User: The target is a Fusarium protein containing a tautomerase cis-CaaD-like domain, and the sequence may cover only that domain. What site does this 63-residue minibinder face?

Target: MYDGLVFNAHNIGFMSSYFSAEKAVNIQPIQILWTTILSTWFPALGEKAYKIAHKALGSPDKKETDAILVKVQYVWGEPSGGFQEHEIFVTECKSWEHDTDEGWTLAADQLKDYLRDNDPHGSWTMFGAVAIGTKVQIYEWRGEKTTTSLTPIYWQLDLGSATDRCTFEKAMERARSGGWDYAQMHKQFTVG

Starting binder: FTLDEMMEMFERLAKEEGVSPEQTEALKDFVKFIYNFFKDDPDFTEDEATEVIKLLISLAKNQ

This is the structural model for those sequences.
């Protein structure tokens, strides 16, 4: 049985998706890659349940999909018997044509706008990322009433690099741990 | 271990398992990609590469 390493040669789903995304000219293979990565780190089956949702972001000028958000939602049960779903990690995927200084800046602004509009208090989403092809910049998201911030953490990672894959795995562990801690904290406030 | 060693193992095992020469050739770029992607990863050993090649051959036979 595979012992939880995403970046392993036995993970044929990841390897196949990466191989296709590295050569891609459009956004769909990149969406598939990042869905494959995130669903491996945040599986639907297990002690902690997750799900993946997608949202296409259009460009007003192009009238076409400009980016695709791959969103990790954490699912937990309430003592009352219901379930809650919260976005904890949001990845903005873009095609390789956007791998420019300007493209990375614009993508980060798009991600910030999405999070500001959809998680203005930073109470669910802890991390965001911009993924252009197989490269990724991870951000910490914090929301406050009058000041919101999307702060880059680590450097711009290239998943073709073994060192950068190691750093990416550390970020994924933080995101998993943070989601559980948030759920525990939220339960304490609702029991009162 | 080297790419040539991994590729020779792939070709040998693919032939033994009856994978067509055409399909074997089509998968060589993927084998090369796997090697280059993991060559600096200390967890990517010759045993691991062997297991991955067997998995690829198994998938090829089910087409």
């Amino acid at each position: 049985m595979y012992d939880g390493l995403v970046f392993n040669a036995h993970n044929i789903g990841f390897m196949s998706s990466y191989f296709s995304a590295e050569k891609a000219v459009n956004i769909q293979p990149i969406q598939i890659l990042w869905t494959t990565i995130l669903s491996t780190w945040f599986p639907a089956l297990g002690e902690k349940a997750y799900k993946i949702a997608h949202k296409a972001l259009g460009s007003p000028d192009k009238k076409e999909t400009d980016a695709i958000l791959v969103k990790v939602q954490y699912v937990w049960g309430e003592p009352s018997g219901g379930f809650q779903e919260h976005e904890i990690f949001v990845t903005e995927c873009k095609s390789w044509e956007h791998d420019t200084d300007e493209g990375w800046t614009l993508a980060a602004d798009q991600l910030k706008d999405y999070l500001r509009d959809n998680d203005p208090h930073g109470s669910w989403t802890m991390f965001g990322a911009v993924a252009i092809g197989t490269k990724v910049q991870i951000y910490e998201w914090r929301g406050e009433k009058t000041t919101t911030s999307l702060t880059p953490i680590y450097w711009q990672l290239d998943l073709g690099s073994a060192t950068d894959r190691c750093t990416f795995e550390k970020a994924m562990e933080r995101a998993r741990s943070g989601g559980w801690d948030y759920a525990q904290m939220h339960k304490q406030f609702t029991v009162g | 271990f080297t790419l040539d060693e991994m590729m020779e193992m792939f070709e040998r095992l693919a032939k033994e398992e009856g994978v067509s020469p055409e399909q074997t050739e089509a998968l060589k770029d993927f084998v090369k990609f796997i090697y280059n992607f993991f060559k600096d990863d200390p967890d990517f050993t010759e045993d691991e590469a062997t297991e991955v090649i067997k998995l690829l051959i198994s998938l090829a036979k089910n087409q």

Expert: The site centres on a target helix bearing I12, F14, M15, Y18 and F19, bordered by loop residues A9 and H10 and by the stretch around R165. The binder meets it mainly with its second and third helices. All structures and binding effects here are computed, so experiments might show something different.

User: What happens with binder mutations F to W at position 30 and F to R at position 38?

Expert: Predicted affinity falls, so the starting design remains the template. In the second helix, F30 lies against target M15, S16 and F19, while F38 meets target F7, N8, A9 and M15. The variant cannot be placed reliably, leaving it unclear whether bulk or charge is the problem.

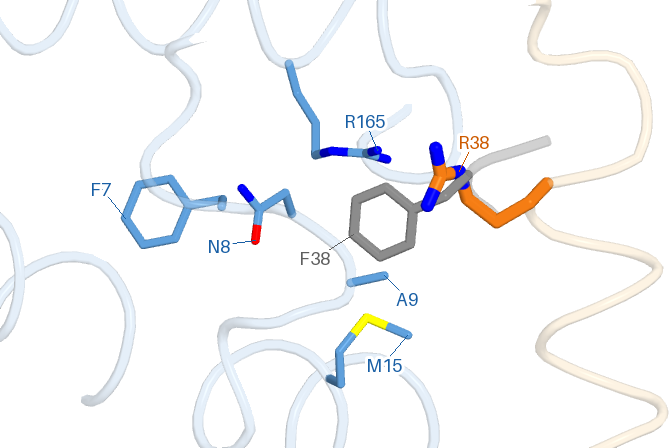
F to R at binder position 38 near target F7, N8, A9 and M15, with the old side chain gray, the new one orange and target residues blue. Only one of the repeated predictions is pictured each time, with dashes for its possible hydrogen bonds; the text goes by what most predictions agree on, which may be fewer bonds.

User: What about F to N at position 38, D to N at 43 and L to Q at 55?

Expert: These are predicted to improve binding, and the variant becomes the template. N38 trades the ring's broad packing for a hydrogen bond to the backbone of target A9. Loop residue N43 reaches target Y2, where D43 had no stable contact, and Q55 touches target I12 as leucine did. The new bond is a plausible contributor, though the mutations are not separated.

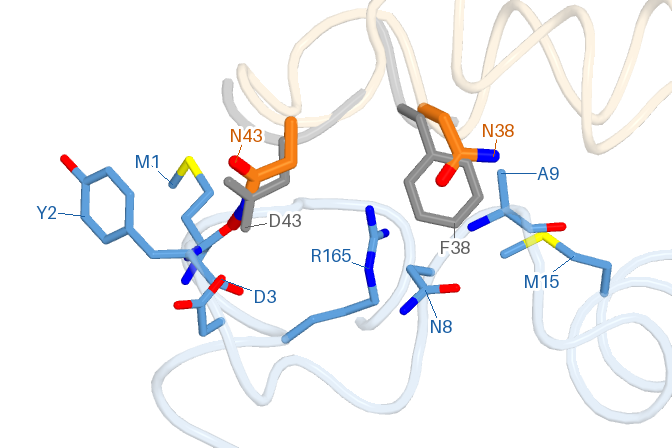
F to N at position 38 and D to N at 43, with target Y2, N8, A9 and R165.

User: And F to M at position 37 alone?

Expert: Predicted affinity rises, and M37 is carried forward. This second-helix residue loses target L159 but still sits among target F14, M15, Y18, G160 and R165, with its backbone bonded to R165. Binder I34 now touches target M15, while binder N38 and D40 gain hydrogen bonds to target R165 and the A162 backbone, respectively. A flexible chain may let these neighbours settle closer than a rigid ring does.

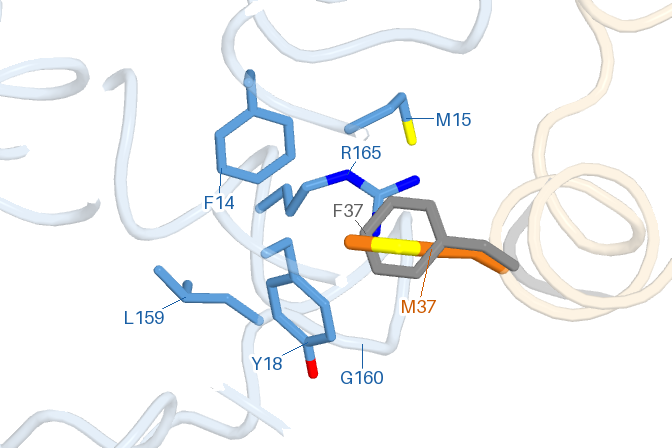
F to M at position 37, among target F14, M15, Y18, G160 and R165.

User: How do N to I at position 38, N to F at 43 and E to R at 48 fare?

Expert: They are expected to hurt badly, so the template stays. No dependable arrangement emerges. Isoleucine cannot make the side-chain bonds of N38 to target A9 and R165, and arginine reverses the charge of E48, which bonds to target H10. Either could matter, as could a ring where N43 only grazes target Y2, D3 and G4.

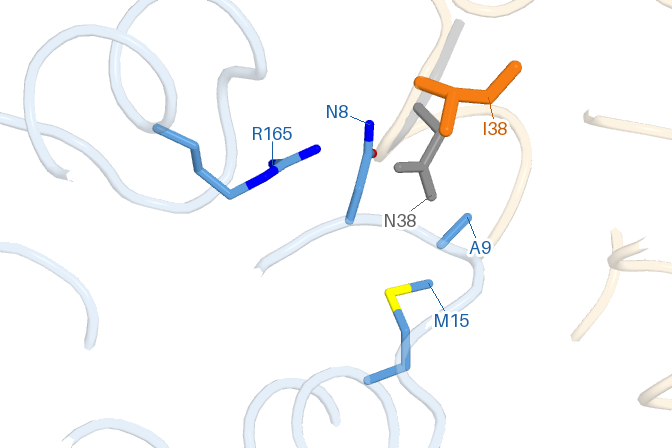
N to I at position 38, with target N8, A9, M15 and R165.

User: What does N to G at position 38 do by itself?

Expert: It is predicted to impair binding severely and is dropped. The variant's placement is uncertain, but this single mutation shows that the position matters. Glycine removes the amide that bonds to target A9 and R165, and it may also loosen the second helix.

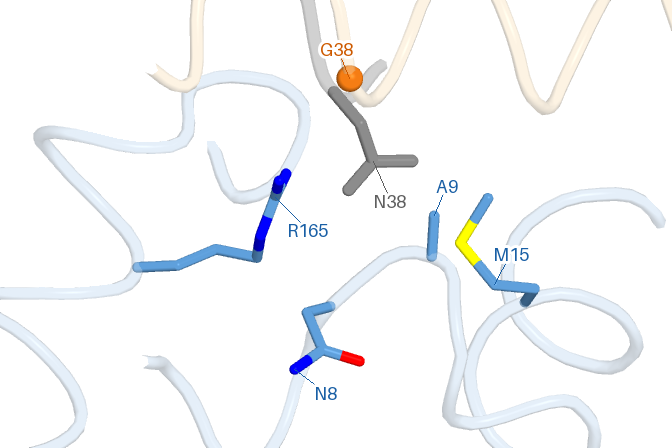
N to G at position 38, beside target N8, A9, M15 and R165.

User: Suppose we combine F to M at position 33, M to A at 37, F to Y at 44 and Q to F at 55?

Expert: Predicted affinity falls steeply, and none is kept. In the template, F33 covers target M15, Y18 and F19, with M37 packed alongside, while F44 touches target A9 and Q55 target I12. Alanine probably leaves a gap, but without a trustworthy complex the cause stays open.

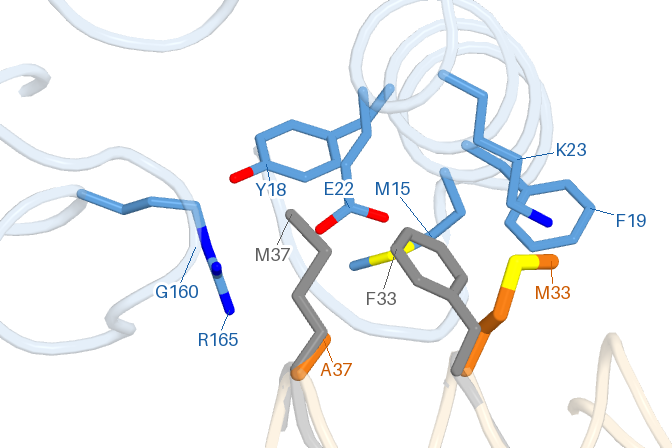
M to A at position 37 and F to M at 33, laid onto the earlier design's pose near target M15, Y18, F19 and R165.

User: What about F to Y at position 30, D to V at 41 and F to G at 44?

Expert: This set is expected to hurt greatly, leaving the template unchanged. The binder finds no convincing position. Tyrosine adds a hydroxyl where F30 meets target M15, S16 and F19. In the binder's loop, valine replaces an aspartate resting on target A162, and glycine removes the ring against target A9. Any of these could contribute.

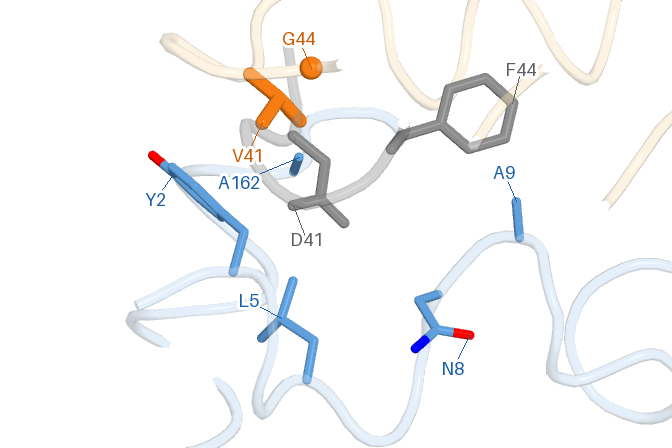
D to V at position 41 and F to G at 44, with target L5, N8, A9 and A162.

User: And M to Y at position 37?

Expert: Predicted affinity falls sharply, so methionine stays. Tyrosine still reaches target F14, M15, Y18 and R165, but the contacts that binder I34, N38 and D40 gained with methionine disappear. Since phenylalanine also does less well, an aromatic ring seems to fit here at its neighbours' expense.

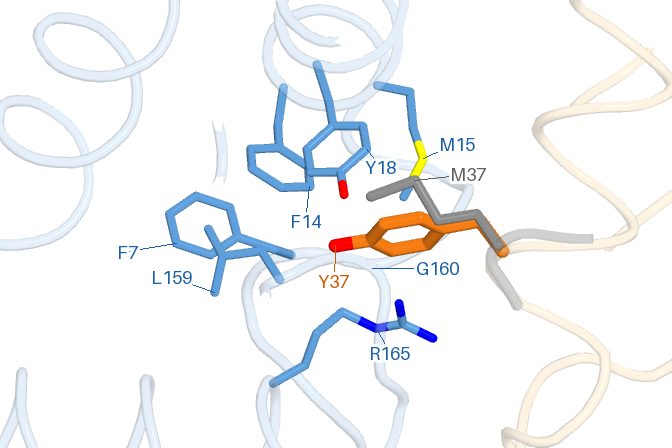
M to Y at position 37, among target F14, M15, Y18 and R165.

User: What comes of N to R at position 36 with E to S at 51?

Expert: The pair is expected to help and joins the template. N36 had no lasting contact, whereas R36 extends from the second helix to form a salt bridge with target E22. Position 51 only brushes target H10 with either residue. The charge pairing is the likelier explanation, even though M37 loses its packing against target R165, but it is not tested alone.

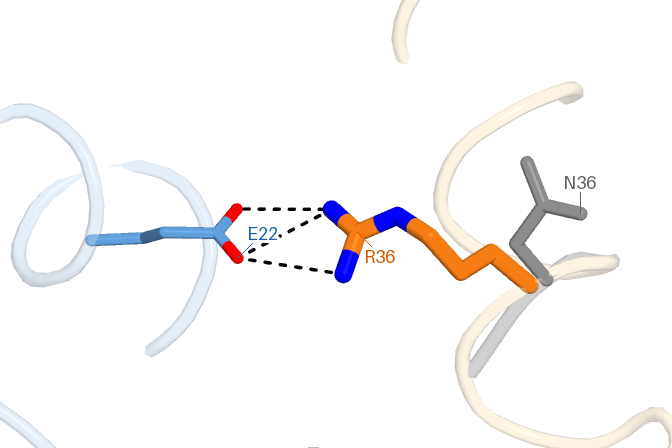
N to R at position 36, with target E22.

User: How about F to W at position 33 and D to L at 40?

Expert: Together they are predicted to impair binding strongly, and both are discarded. Tryptophan may be too large for the place F33 occupies on target M15, Y18 and F19. Leucine cannot reproduce the hydrogen bond from loop residue D40 to the backbone of target A162. The modelled complex is too uncertain to distinguish these ideas.

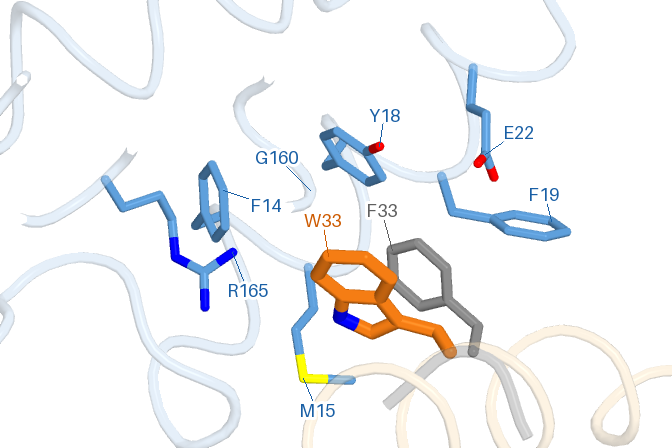
F to W at position 33, near target M15, Y18, F19 and E22.

User: What follows from N to H at position 43, F to I at 44 and Q to V at 55?

Expert: Predicted affinity falls a long way, and the template holds. H43 goes beyond asparagine's contact with target Y2, bonding to the backbone of target Y2 and D3. However, I44 scarcely reaches target A9, and V55 loses glutamine's hydrogen bonds to target H10 and most of its contact with target I12. Those losses apparently outweigh the gains.

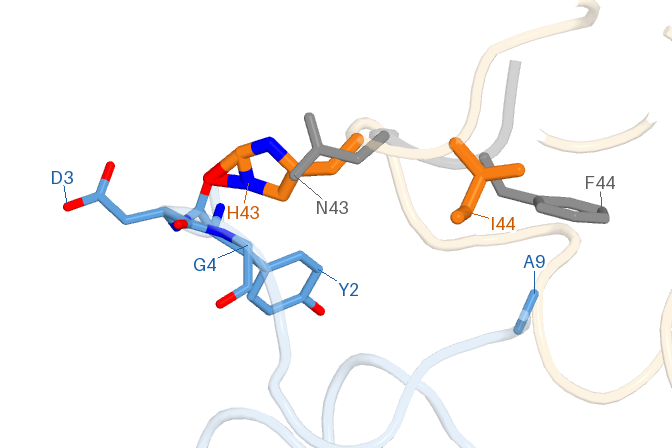
N to H at position 43 and F to I at 44, with target Y2, D3, G4 and A9.

User: And M to A at position 37, D to L at 40 and S to D at 51?

Expert: They are expected to hurt considerably and are not adopted. There is no reliable structure to inspect. Alanine lacks the reach of M37 toward target F14, M15 and Y18, leucine gives up the D40 bond to target A162, and aspartate adds charge near target H10. Their separate effects are unknown.

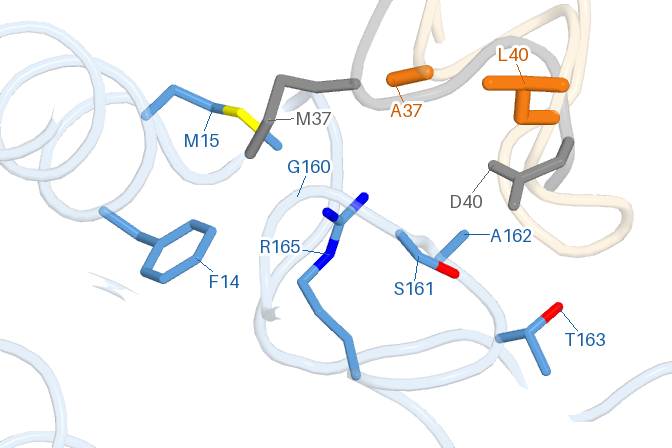
M to A at position 37 and D to L at 40, laid onto the earlier design's pose beside target F14, M15, A162 and R165.

User: What about F to W at position 10, A to S at 14, F to L at 33 and E to K at 46?

Expert: This variant is predicted to improve binding and becomes the template. L33 keeps target Y18 and F19 but releases M15. Binder D29 gains contact with target F19, and D40 lets go of target A162. Binder positions 10 and 14 in the first helix, and 46 in the third, make no steady contact before or after. The contacts do not readily explain the gain.

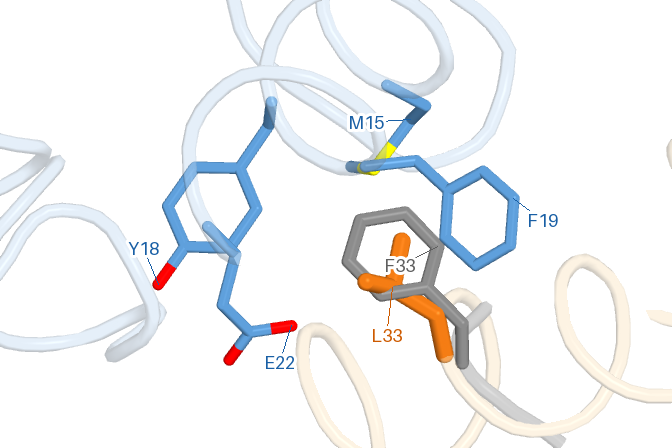
F to L at position 33, with target M15, Y18, F19 and E22.

User: How do D to L at position 41 and E to S at 48 compare?

Expert: Predicted affinity falls, so neither is retained. L41 rests more fully on target L5 and A162 than aspartate did. But the short S48 loses glutamate's hydrogen bond to target H10, and binder Q55 loses its bonds there too. Extra loop packing seems a poor exchange for that polar attachment.

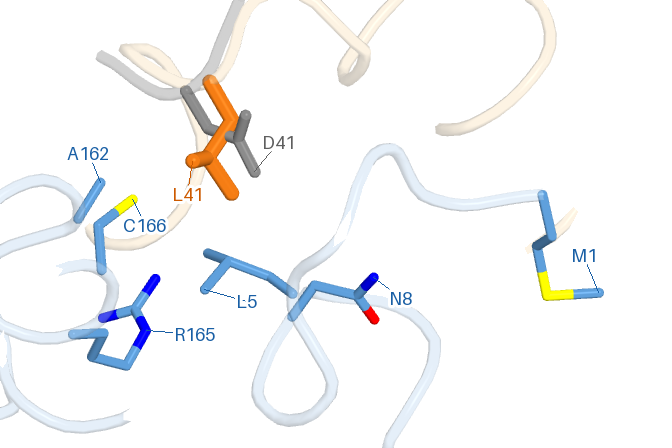
D to L at position 41, near target L5, N8, A162 and R165.

User: And R to V at position 36 with S to D at 51?

Expert: These are predicted to impair binding, and the template stands. Valine loses the salt bridge to target E22 and merely skims target G160. D51, like serine, hardly meets target H10. This supports a role for R36, although position 51 again changes with it.

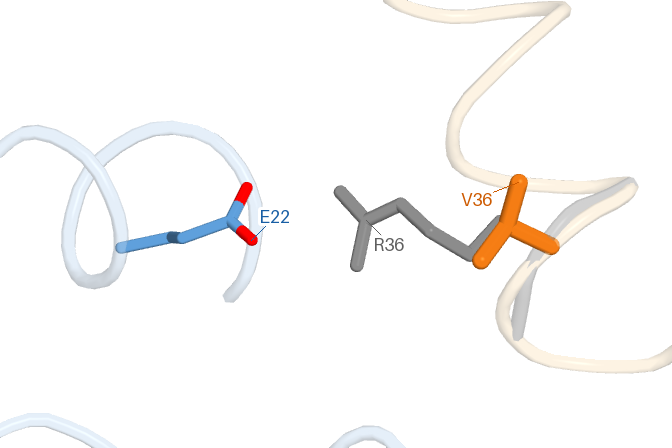
R to V at position 36, with target E22.

User: What happens with D to E at position 29, L to R at 33 and V to A at 52?

Expert: The combination is expected to hurt substantially and is set aside. R33 forms a salt bridge with target E22 and bonds to the backbone of target F19, but gives up leucine's contact with target Y18. E29 loses target F19, A52 loses target H10, and F30 comes off target M15. New polar bonds seem unable to replace that packing.

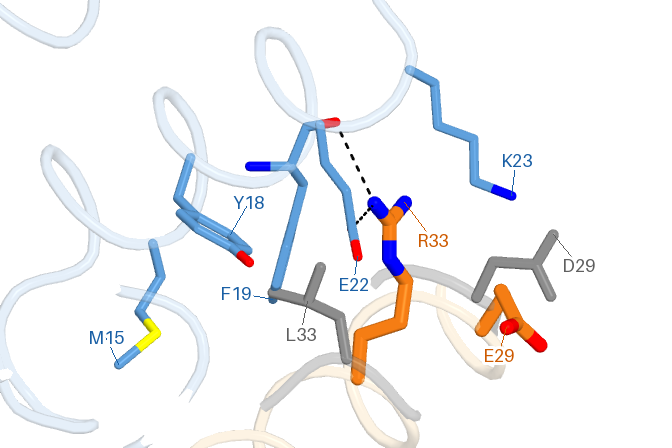
L to R at position 33 and D to E at 29, with target Y18, F19 and E22.

User: What about N to Y at position 43, E to H at 48, V to M at 52 and Q to E at 55?

Expert: Predicted affinity falls heavily, and the template is kept. Y43 touches target D3, where asparagine grazed target Y2 and G4, and position 52 shifts from target H10 to I12 while keeping A9. H48 bonds to target H10 only through its own backbone, and E55 loses glutamine's bonds to that histidine and its contact with target I12. A weakened hold by the third helix is a reasonable reading.

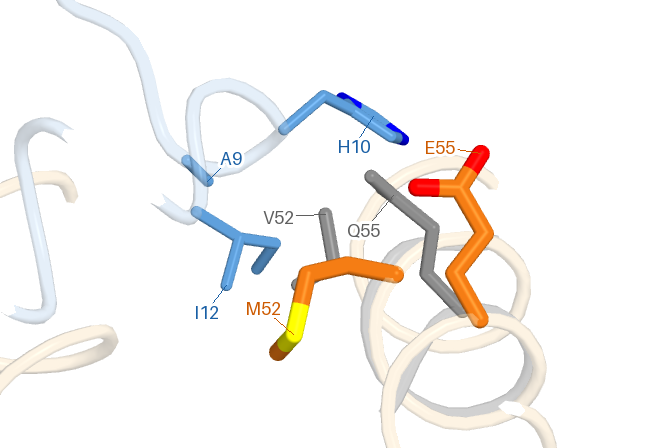
V to M at position 52 and Q to E at 55, with target A9, H10 and I12.

User: Which design comes out best overall?

Expert: The current template, whose predicted affinity is far above the start's and whose interface is modelled with confidence. It carries W10, S14, L33, R36, M37, N38, N43, K46, S51 and Q55.

Best binder: FTLDEMMEMWERLSKEEGVSPEQTEALKDFVKLIYRMNKDDPNFTKDEATSVIKQLISLAKNQ

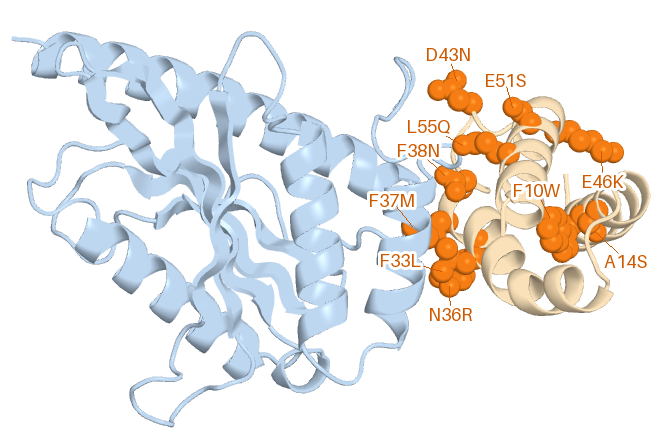
The whole final complex, with the target pale blue, the binder pale orange and side chains that differ from the start as orange spheres.

User: So what does this target want from a binder?

Expert: The predictions favor a hydrophobic centre with polar partners around it. Binder F30, L33 and M37 cover the target helix around M15, Y18 and F19. Binder F44 and V52 rest on target A9, and L56 and L59 on target I12.

Single mutations give the clearest evidence: flexible methionine is preferred to phenylalanine or tyrosine at position 37, and asparagine, bonding to target A9 and R165, to glycine at 38. Combined mutations suggest keeping a positive residue at 36 for target E22, and glutamate at 48 and glutamine at 55 for target H10.

The predictions disfavor rings at 37 and glycine at 38. Less certainly, they disfavor alanine at 37, tryptophan or arginine at 33, replacing F30 or F44, and new peripheral contacts that come at the cost of central packing or the bonds to target H10.